Our target is a bacterial VapC45 PIN like domain-containing protein, and the sequence we work with is this: MTPARFLLDRSVGGRALVSRLREANWDVRTLAEAYGDARAQTMRDEEWISEGTLAGFILVTKDHRVATRPLEAQAIHAAGARVVTFARGDITAATMGDMCLEFAEALHNLARANPPFVISLSRGGLRRKKLYFP

The starting design is a minibinder of 87 residues: QPNLTLEELLDIVERLSDSEYEQLKNESDEAIDALKEGVNGDDLSPEKDRAMRAIVRFRYLLAVKRGDPKIVREAAEAYLQALRAAQ

The two are predicted to dock like this:
Amino acid sequence: MTPARFLLDRSVGGRALVSRLREANWDVRTLAEAYGDARAQTMRDEEWISEGTLAGFILVTKDHRVATRPLEAQAIHAAGARVVTFARGDITAATMGDMCLEFAEALHNLARANPPFVISLSRGGLRRKKLYFP
Amino acid sequence: QPNLTLEELLDIVERLSDSEYEQLKNESDEAIDALKEGVNGDDLSPEKDRAMRAIVRFRYLLAVKRGDPKIVREAAEAYLQALRAAQ
Repeated sequence: MTPARFLLDRSVGGRALVSRLREANWDVRTLAEAYGDARAQTMRDEEWISEGTLAGFILVTKDHRVATRPLEAQAIHAAGARVVTFARGDITAATMGDMCLEFAEALHNLARANPPFVISLSRGGLRRKKLYFP
Repeated sequence: QPNLTLEELLDIVERLSDSEYEQLKNESDEAIDALKEGVNGDDLSPEKDRAMRAIVRFRYLLAVKRGDPKIVREAAEAYLQALRAAQ
């Protein structure tokens, strides 16, 4: 059984969230850790989706509009990506951590869910978002 | 721009500056948010779902800067209809 591995984009990959998930024994990586600082600062959104999916990660972003951004949504569809986002764009790292830990089992089970998908996380739990690709 | 005509939009698309592109992105993001307002999950009505698809397709054509003029015109017309549906 392959354990879930999470790749955090620049919007969520700050020290606070990463440390909290690692203390809870999550396998998490930031873009900088996976691809180096320079590349992490310049990777396009569709590029990190394709590369992270190929590497076997569940992708985590704060971009609550990701399922309707044309290039990203196309990349998610084409690569067969597993994406987790949050229902609000103004969410804090503390709140993201609380929700991730509250729904940890469900989030880890996404490694075995059939891609592609975008899952939005809120206090109410996980919700699938319709993917709008061209 | 709710009062924008099809021909005005096509003129903007043809000369699309970086600032005009950013303005169109912001307007379309607001329209997408409005289409989802009050909806639990992804259960949009068929009319709103069609509007969503039109917005996403038009933005894609702008982002890749490719398209048969007839296809771009059809997408721009559908985009204007989607903006009205979002109000």

Let's look at the site. On the target it is mostly loop, and it comes in two stretches. One holds R65, T68 and R69, followed by P70 and L71 in a helix. The other runs from R127, in a strand, through K129 and K130 to Y132, F133 and P134. So we have plenty of positive charge beside a patch of rings and nonpolar side chains.

The binder's helix 2 faces target R65, T68 and R69. The loop after it lies against the two lysines, and helix 3 lies across P70, L71 and Y132. Every structure and every change in binding we discuss comes from computation, not from measurement.

We begin with D42W, in the binder's loop. D42 rests against target K129 and K130 and hydrogen bonds to the K130 backbone. When D42W is applied, contact with the target should weaken sharply. The complex can no longer be modelled with confidence. Tryptophan brings bulk and removes a negative charge beside two lysines, and either could be the trouble. We keep the starting design.

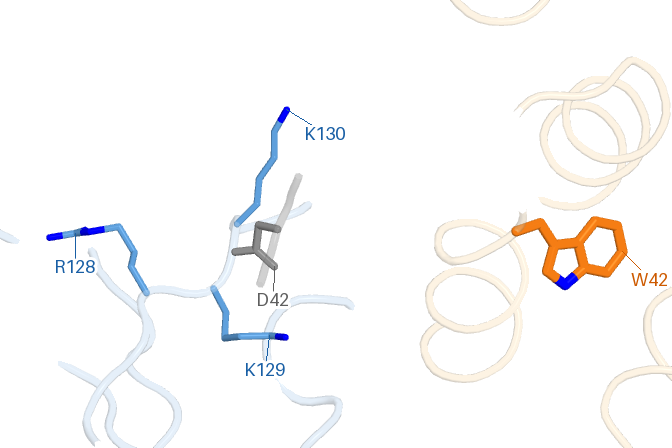
D42W laid onto the earlier pose, with the old side chain in gray, the new one in orange, and target R128, K129 and K130 in blue. Dashes in these pictures mark polar contacts in a single prediction; the discussion ignores those that don't recur across predictions.

The next candidate, D42Y, replaces the same aspartate beside target K129 and K130. Following D42Y, this binder is predicted to bind far more weakly, again with no dependable placement. Tyrosine can hydrogen bond, but a hydroxyl at the far end of a ring is probably a poor stand-in for a short carboxylate.

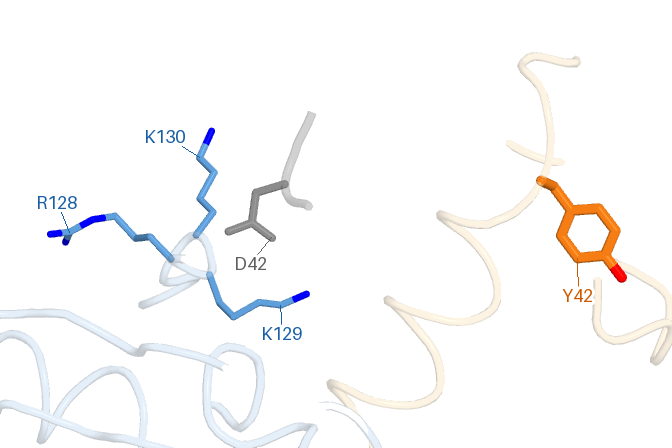
D42Y laid onto the earlier pose, beside target R128, K129 and K130.

Now to helix 3, and R53E. Binder R53 leans on target Y132, with its positive charge close to that of K130. In the prediction, the R53E variant is a far worse binder than the best design so far, and its position on the target is uncertain. You might expect an acid to suit the nearby lysine, but whatever arginine offers the Y132 ring apparently matters more.

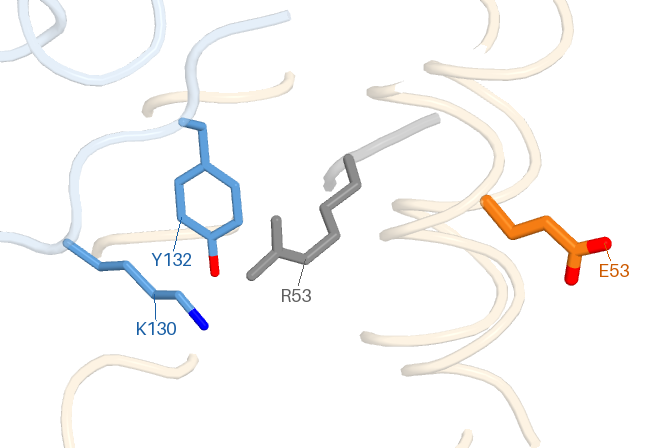
R53E laid onto the earlier pose, with target K130 and Y132.

Back in the loop, D42Q puts an amide where the aspartate meets target K129 and the K130 backbone. Carrying D42Q, the binder is probably much weaker than the best design so far. No reliable complex emerges. Glutamine has no bulky ring, so the three substitutions together suggest that this loop depends on aspartate's charge, its short reach, or both.

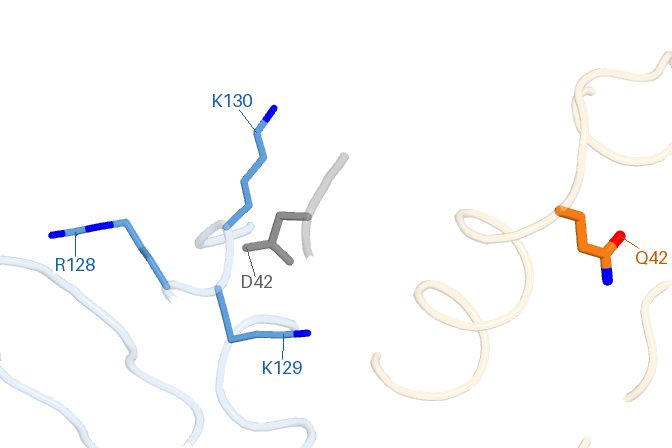
D42Q laid onto the earlier pose, near target R128, K129 and K130.

With R53L, a nonpolar side chain replaces the arginine lying on target Y132 near K130. Under this variant, interaction with the target is expected to be strongly disfavoured. We have no trustworthy structure to inspect, but removing the like charge is evidently not enough, and leucine may cover the tyrosine less well than arginine's long, flat-ended side chain.

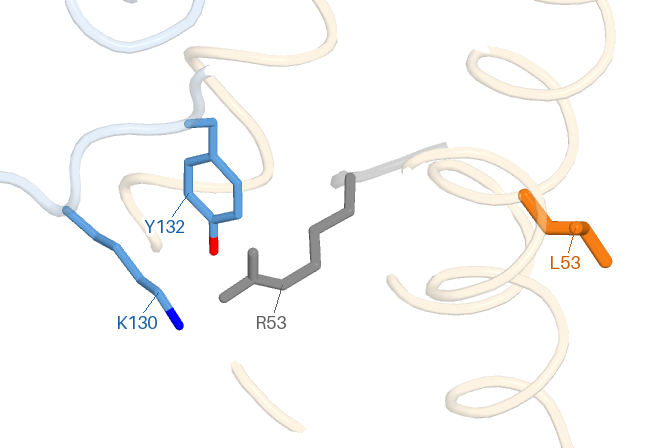
R53L laid onto the earlier pose, with target K130 and Y132.

Next is G41D, in the binder's loop, where the glycine only grazes target R127. With G41D, the binder likely ranks far above the best design so far. D41 settles against target K129 and K130, makes a salt bridge to K129, and hydrogen bonds to the K130 backbone. Notice the handover: binder D42 gives up that backbone bond and its packing against K130. Position 41 seems the better place from which to present an acid to these lysines. We carry G41D forward.

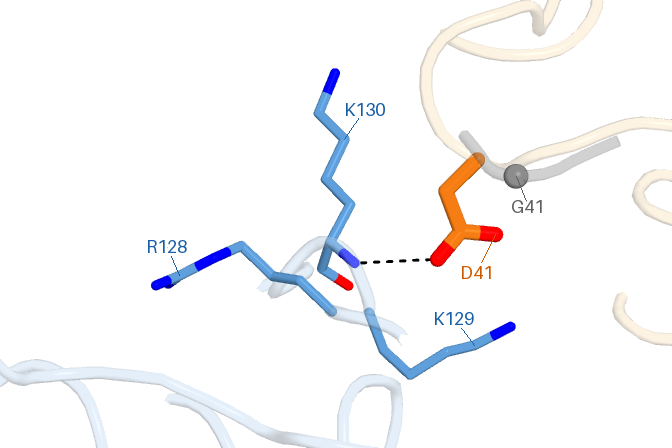
G41D, with the old binder laid onto the new pose, beside target R128, K129 and K130.

On that background we try V56W. Binder V56, on helix 3, sits among target T68, P70, Y132 and F133, where the two stretches of the site meet. When V56W is applied, contact with the target should weaken greatly. The binder finds no convincing placement, plausibly because a space that fits valine cannot take an indole.

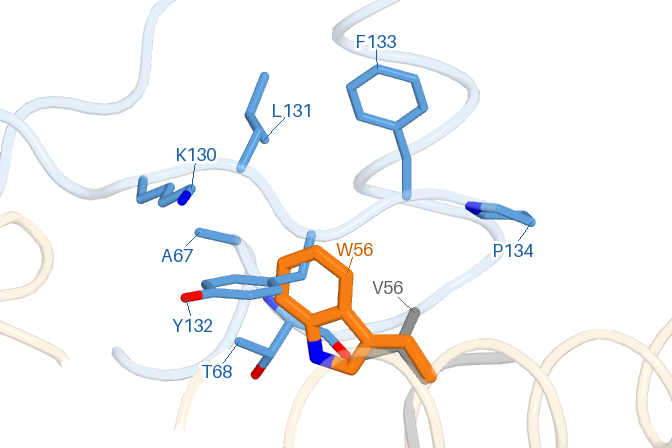
V56W laid onto the earlier pose, among target A67, T68 and K130 through P134.

One helical turn along comes Y60V. The binder's tyrosine spreads across target P70, L71, Q74 and P134. Following Y60V, this binder is predicted to bind much more weakly, and the arrangement of the complex becomes unclear. Aromatic rings stack well against prolines, and valine is probably too short to span this surface.

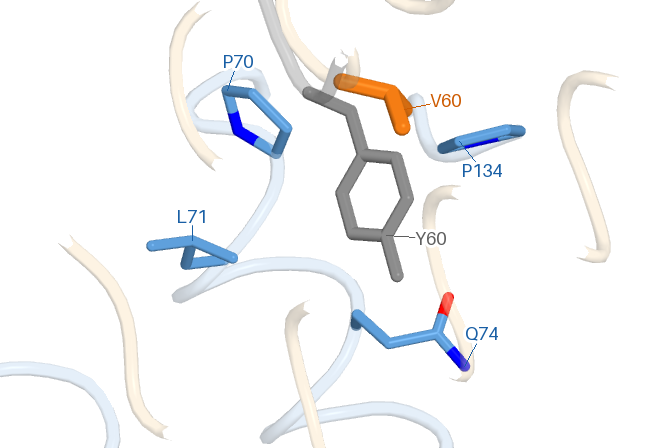
Y60V, with target P70, L71, Q74 and P134.

The next candidate is M52V, also on helix 3, where the methionine touches target Y132. As modelled, the M52V variant is a better binder than the best design so far. Valine touches the same tyrosine, so the contacts alone don't explain the gain. Perhaps a compact side chain does the job with less flexibility to lose. M52V joins G41D.

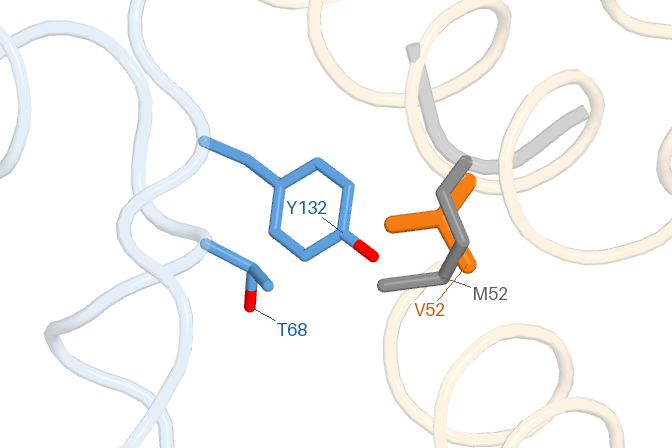
M52V, beside target T68 and Y132.

Staying here, V52L lengthens the valine that now rests on target Y132. Carrying V52L, the binder is probably weaker than the best design so far. Leucine keeps Y132 and also reaches target T68, so touching more of the target is no guarantee of a better prediction. Its shape may simply fit less comfortably. Valine stays.

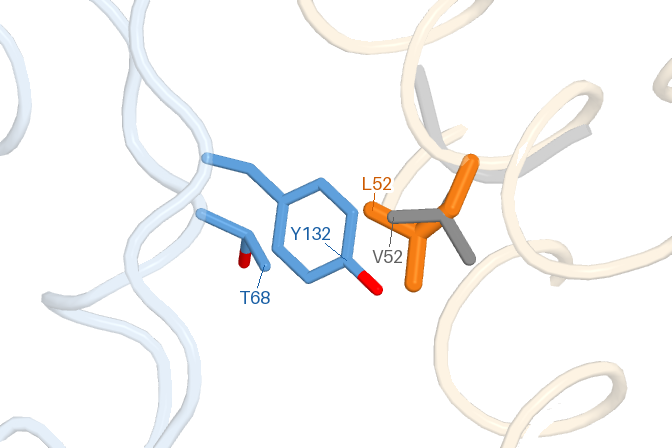
V52L, beside target T68 and Y132.

Over on helix 2, I32H replaces an isoleucine that packs against target T68. Under the I32H variant, interaction with the target is expected to be heavily disfavoured. The modelled complex is too uncertain to read, but a flat, polar ring may be a poor replacement for branched hydrocarbon against that threonine.

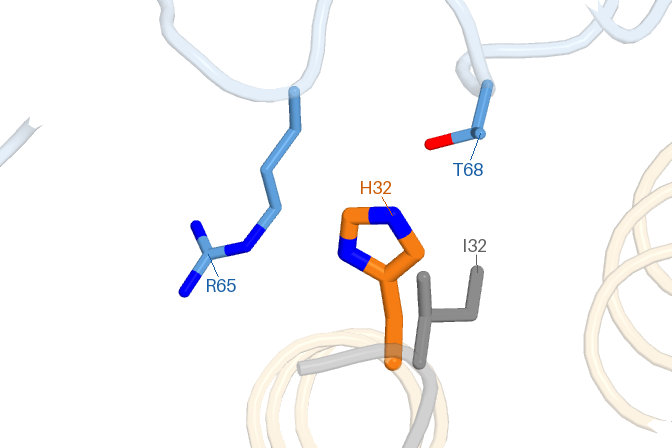
I32H, with target R65 and T68.

Now V52Q, which exchanges the binder's valine on target Y132 for a polar side chain. With V52Q, the binder likely ranks far below the best design so far, and it has no well-defined position on the target. Glutamine is about as long as the original methionine, which points to polarity as the likely cost: an amide here may shed water without finding a partner.

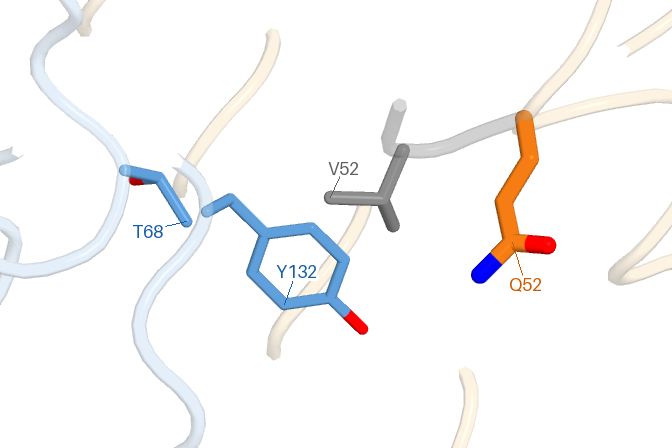
V52Q laid onto the earlier pose, with target T68 and Y132.

V56E puts an acid in place of the binder valine, which in the current design contacts target T68, P70 and Y132. When V56E is applied, contact with the target should weaken severely. No credible bound arrangement results. Although the site as a whole is positive, this spot is largely nonpolar, and burying a longer, charged side chain here is probably expensive.

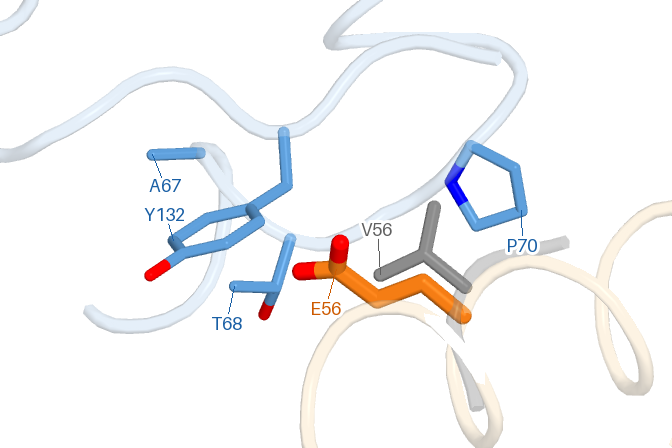
V56E laid onto the earlier pose, among target A67, T68, P70 and Y132.

We return to helix 2 for D29Y. Binder D29 lies against target R65 and forms salt bridges with R65 and R69. Following D29Y, this binder is predicted to bind more weakly. The tyrosine packs against both arginines. Elsewhere, binder N40 comes to touch target R127, and binder R59 is no longer close to the like charge of target R69. Those changes apparently fall short of repaying the lost salt bridges.

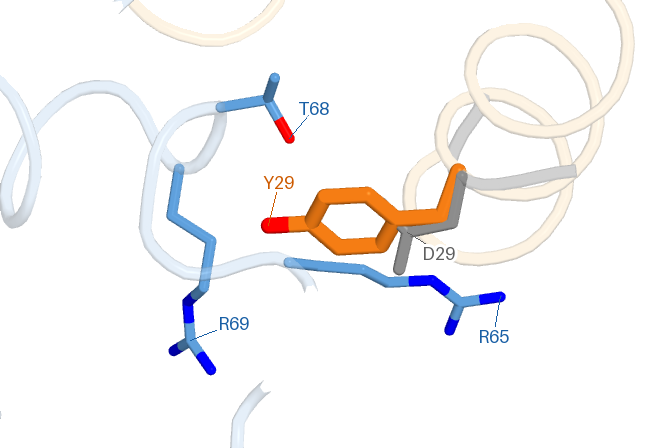
D29Y, with target R65, T68 and R69.

The next substitution, I32L, swaps the isoleucine on target T68 for its isomer. By the computation, the I32L variant is a far worse binder than the best design so far, and we cannot place it reliably. Size and hydrophobicity are essentially unchanged. Taken with the histidine result, this suggests that isoleucine's particular branching matters, either against T68 or within the binder itself.

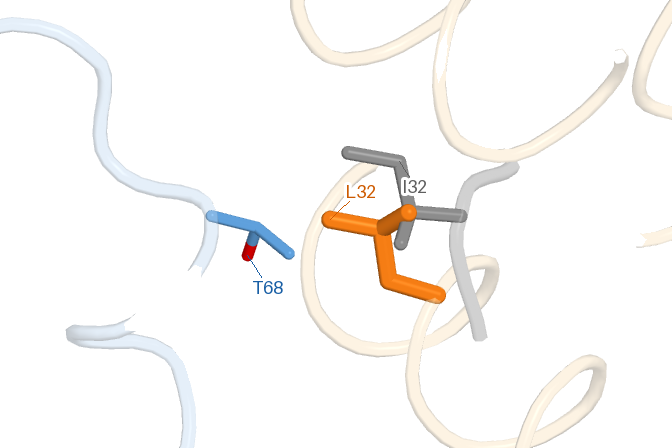
I32L, next to target T68.

R53L now comes up again, this time alongside G41D and M52V. The arginine still lies on target Y132, close to K130. Carrying R53L, the binder is probably far weaker than the best design so far. Once more the binding geometry is unresolved. Seeing this on two backgrounds suggests a local mismatch between leucine and this position.

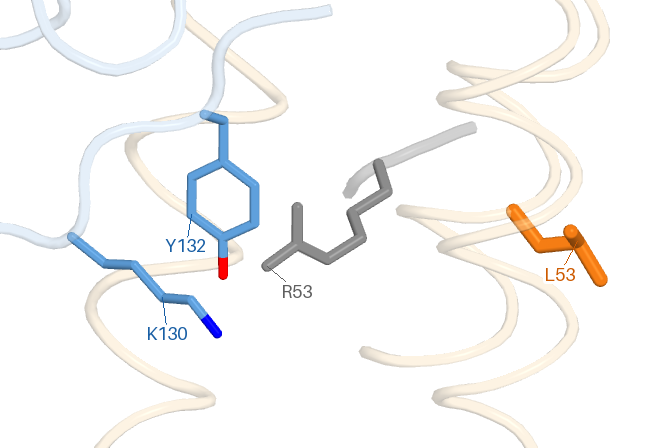
R53L laid onto the earlier pose, beside target K130 and Y132.

R53W replaces that same arginine, on target Y132 and near K130, with an aromatic side chain. Under the R53W variant, interaction with the target is expected to be favoured. Tryptophan keeps the Y132 contact, extends to target F133, and removes the like charge beside K130. Leucine and glutamate removed that charge too, so the likelier explanation is a broad, flat surface, which arginine partly offers and tryptophan enlarges. We keep R53W, together with G41D and M52V.

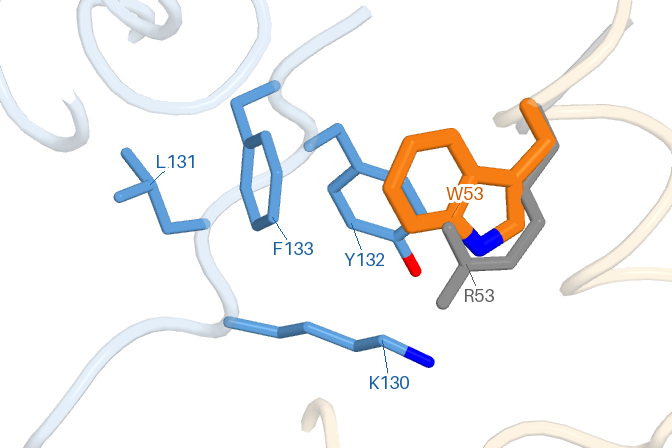
R53W, with target K130, L131, Y132 and F133.

Now consider D29N, which keeps the side chain's size and removes its charge. At this stage binder D29 touches target R65 and makes a salt bridge to R69. With D29N, the binder likely ranks far below the best design so far. Asparagine holds no lasting contact with the target. Meanwhile binder Y60 picks up target Q74, and binder R59 is no longer near target R69. Charge seems to be what holds position 29 to the arginines. Tyrosine could at least pack against them, which may explain its milder loss.

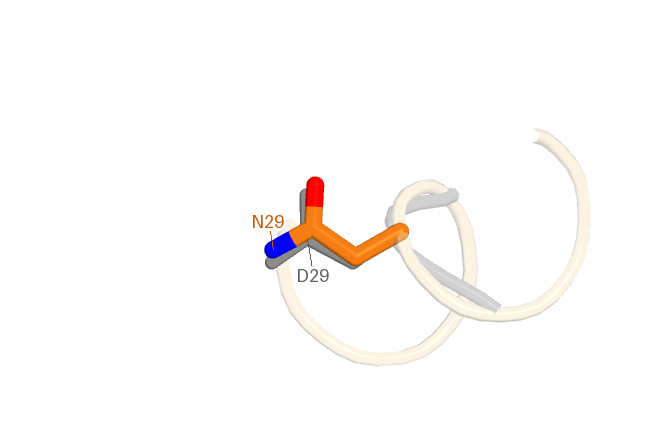
D29N, with the old binder laid onto the new pose and no target residues drawn.

In W53Q, glutamine replaces the binder tryptophan that covers target Y132 and F133. When W53Q is applied, contact with the target should weaken. Glutamine still touches Y132 and hydrogen bonds to the F133 backbone, and binder D49 gains packing against Y132. But the packing against F133 is gone, and the new hydrogen bond seems to be worth less than the aromatic surface. Tryptophan stays.

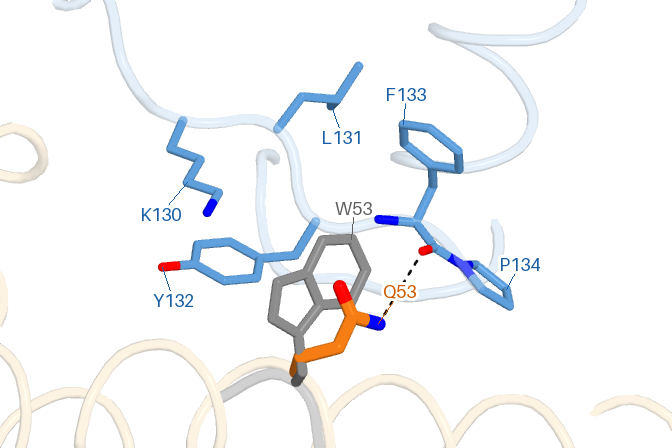
W53Q, with target K130, L131, Y132, F133 and P134.

The best design of the series is therefore G41D/M52V/R53W, predicted to bind far better than the start. Here is its sequence: QPNLTLEELLDIVERLSDSEYEQLKNESDEAIDALKEGVNDDDLSPEKDRAVWAIVRFRYLLAVKRGDPKIVREAAEAYLQALRAAQ

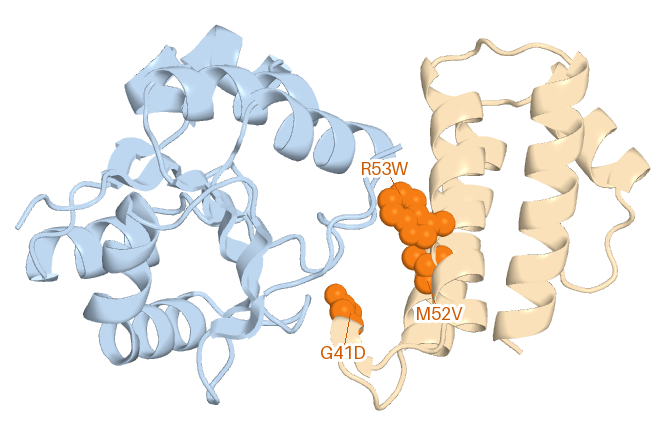
The whole final complex, with the target in pale blue, the binder in pale orange, and the G41D/M52V/R53W side chains as orange spheres.

So what does this target want from a binder? The predictions favour acids placed precisely against its basic residues. In the final complex, which is modelled with confidence, binder D29 pairs with target R69, D33 with R65, and D49 with K130, while D41 takes both K129 and the K130 backbone. D33 and D49 were never varied, so their roles rest on the structure alone.

Against the target's nonpolar patch, the predictions favour matched shapes. That means isoleucine at binder position 32 against T68, compact valines at 52 and 56 against Y132, tryptophan at 53 over Y132 and F133, and tyrosine at 60 across P70, L71 and P134.

As for what to avoid, they argue against neutralising binder D29, or replacing D42 while it is the loop's link to the lysines. They also disfavour larger or polar replacements for the two valines, leucine or histidine at 32, a small side chain at 60, and leucine or glutamate at 53, where glutamine also falls short of tryptophan. The favoured binder brings short acids to the target's charges and closely fitting nonpolar side chains to its rings.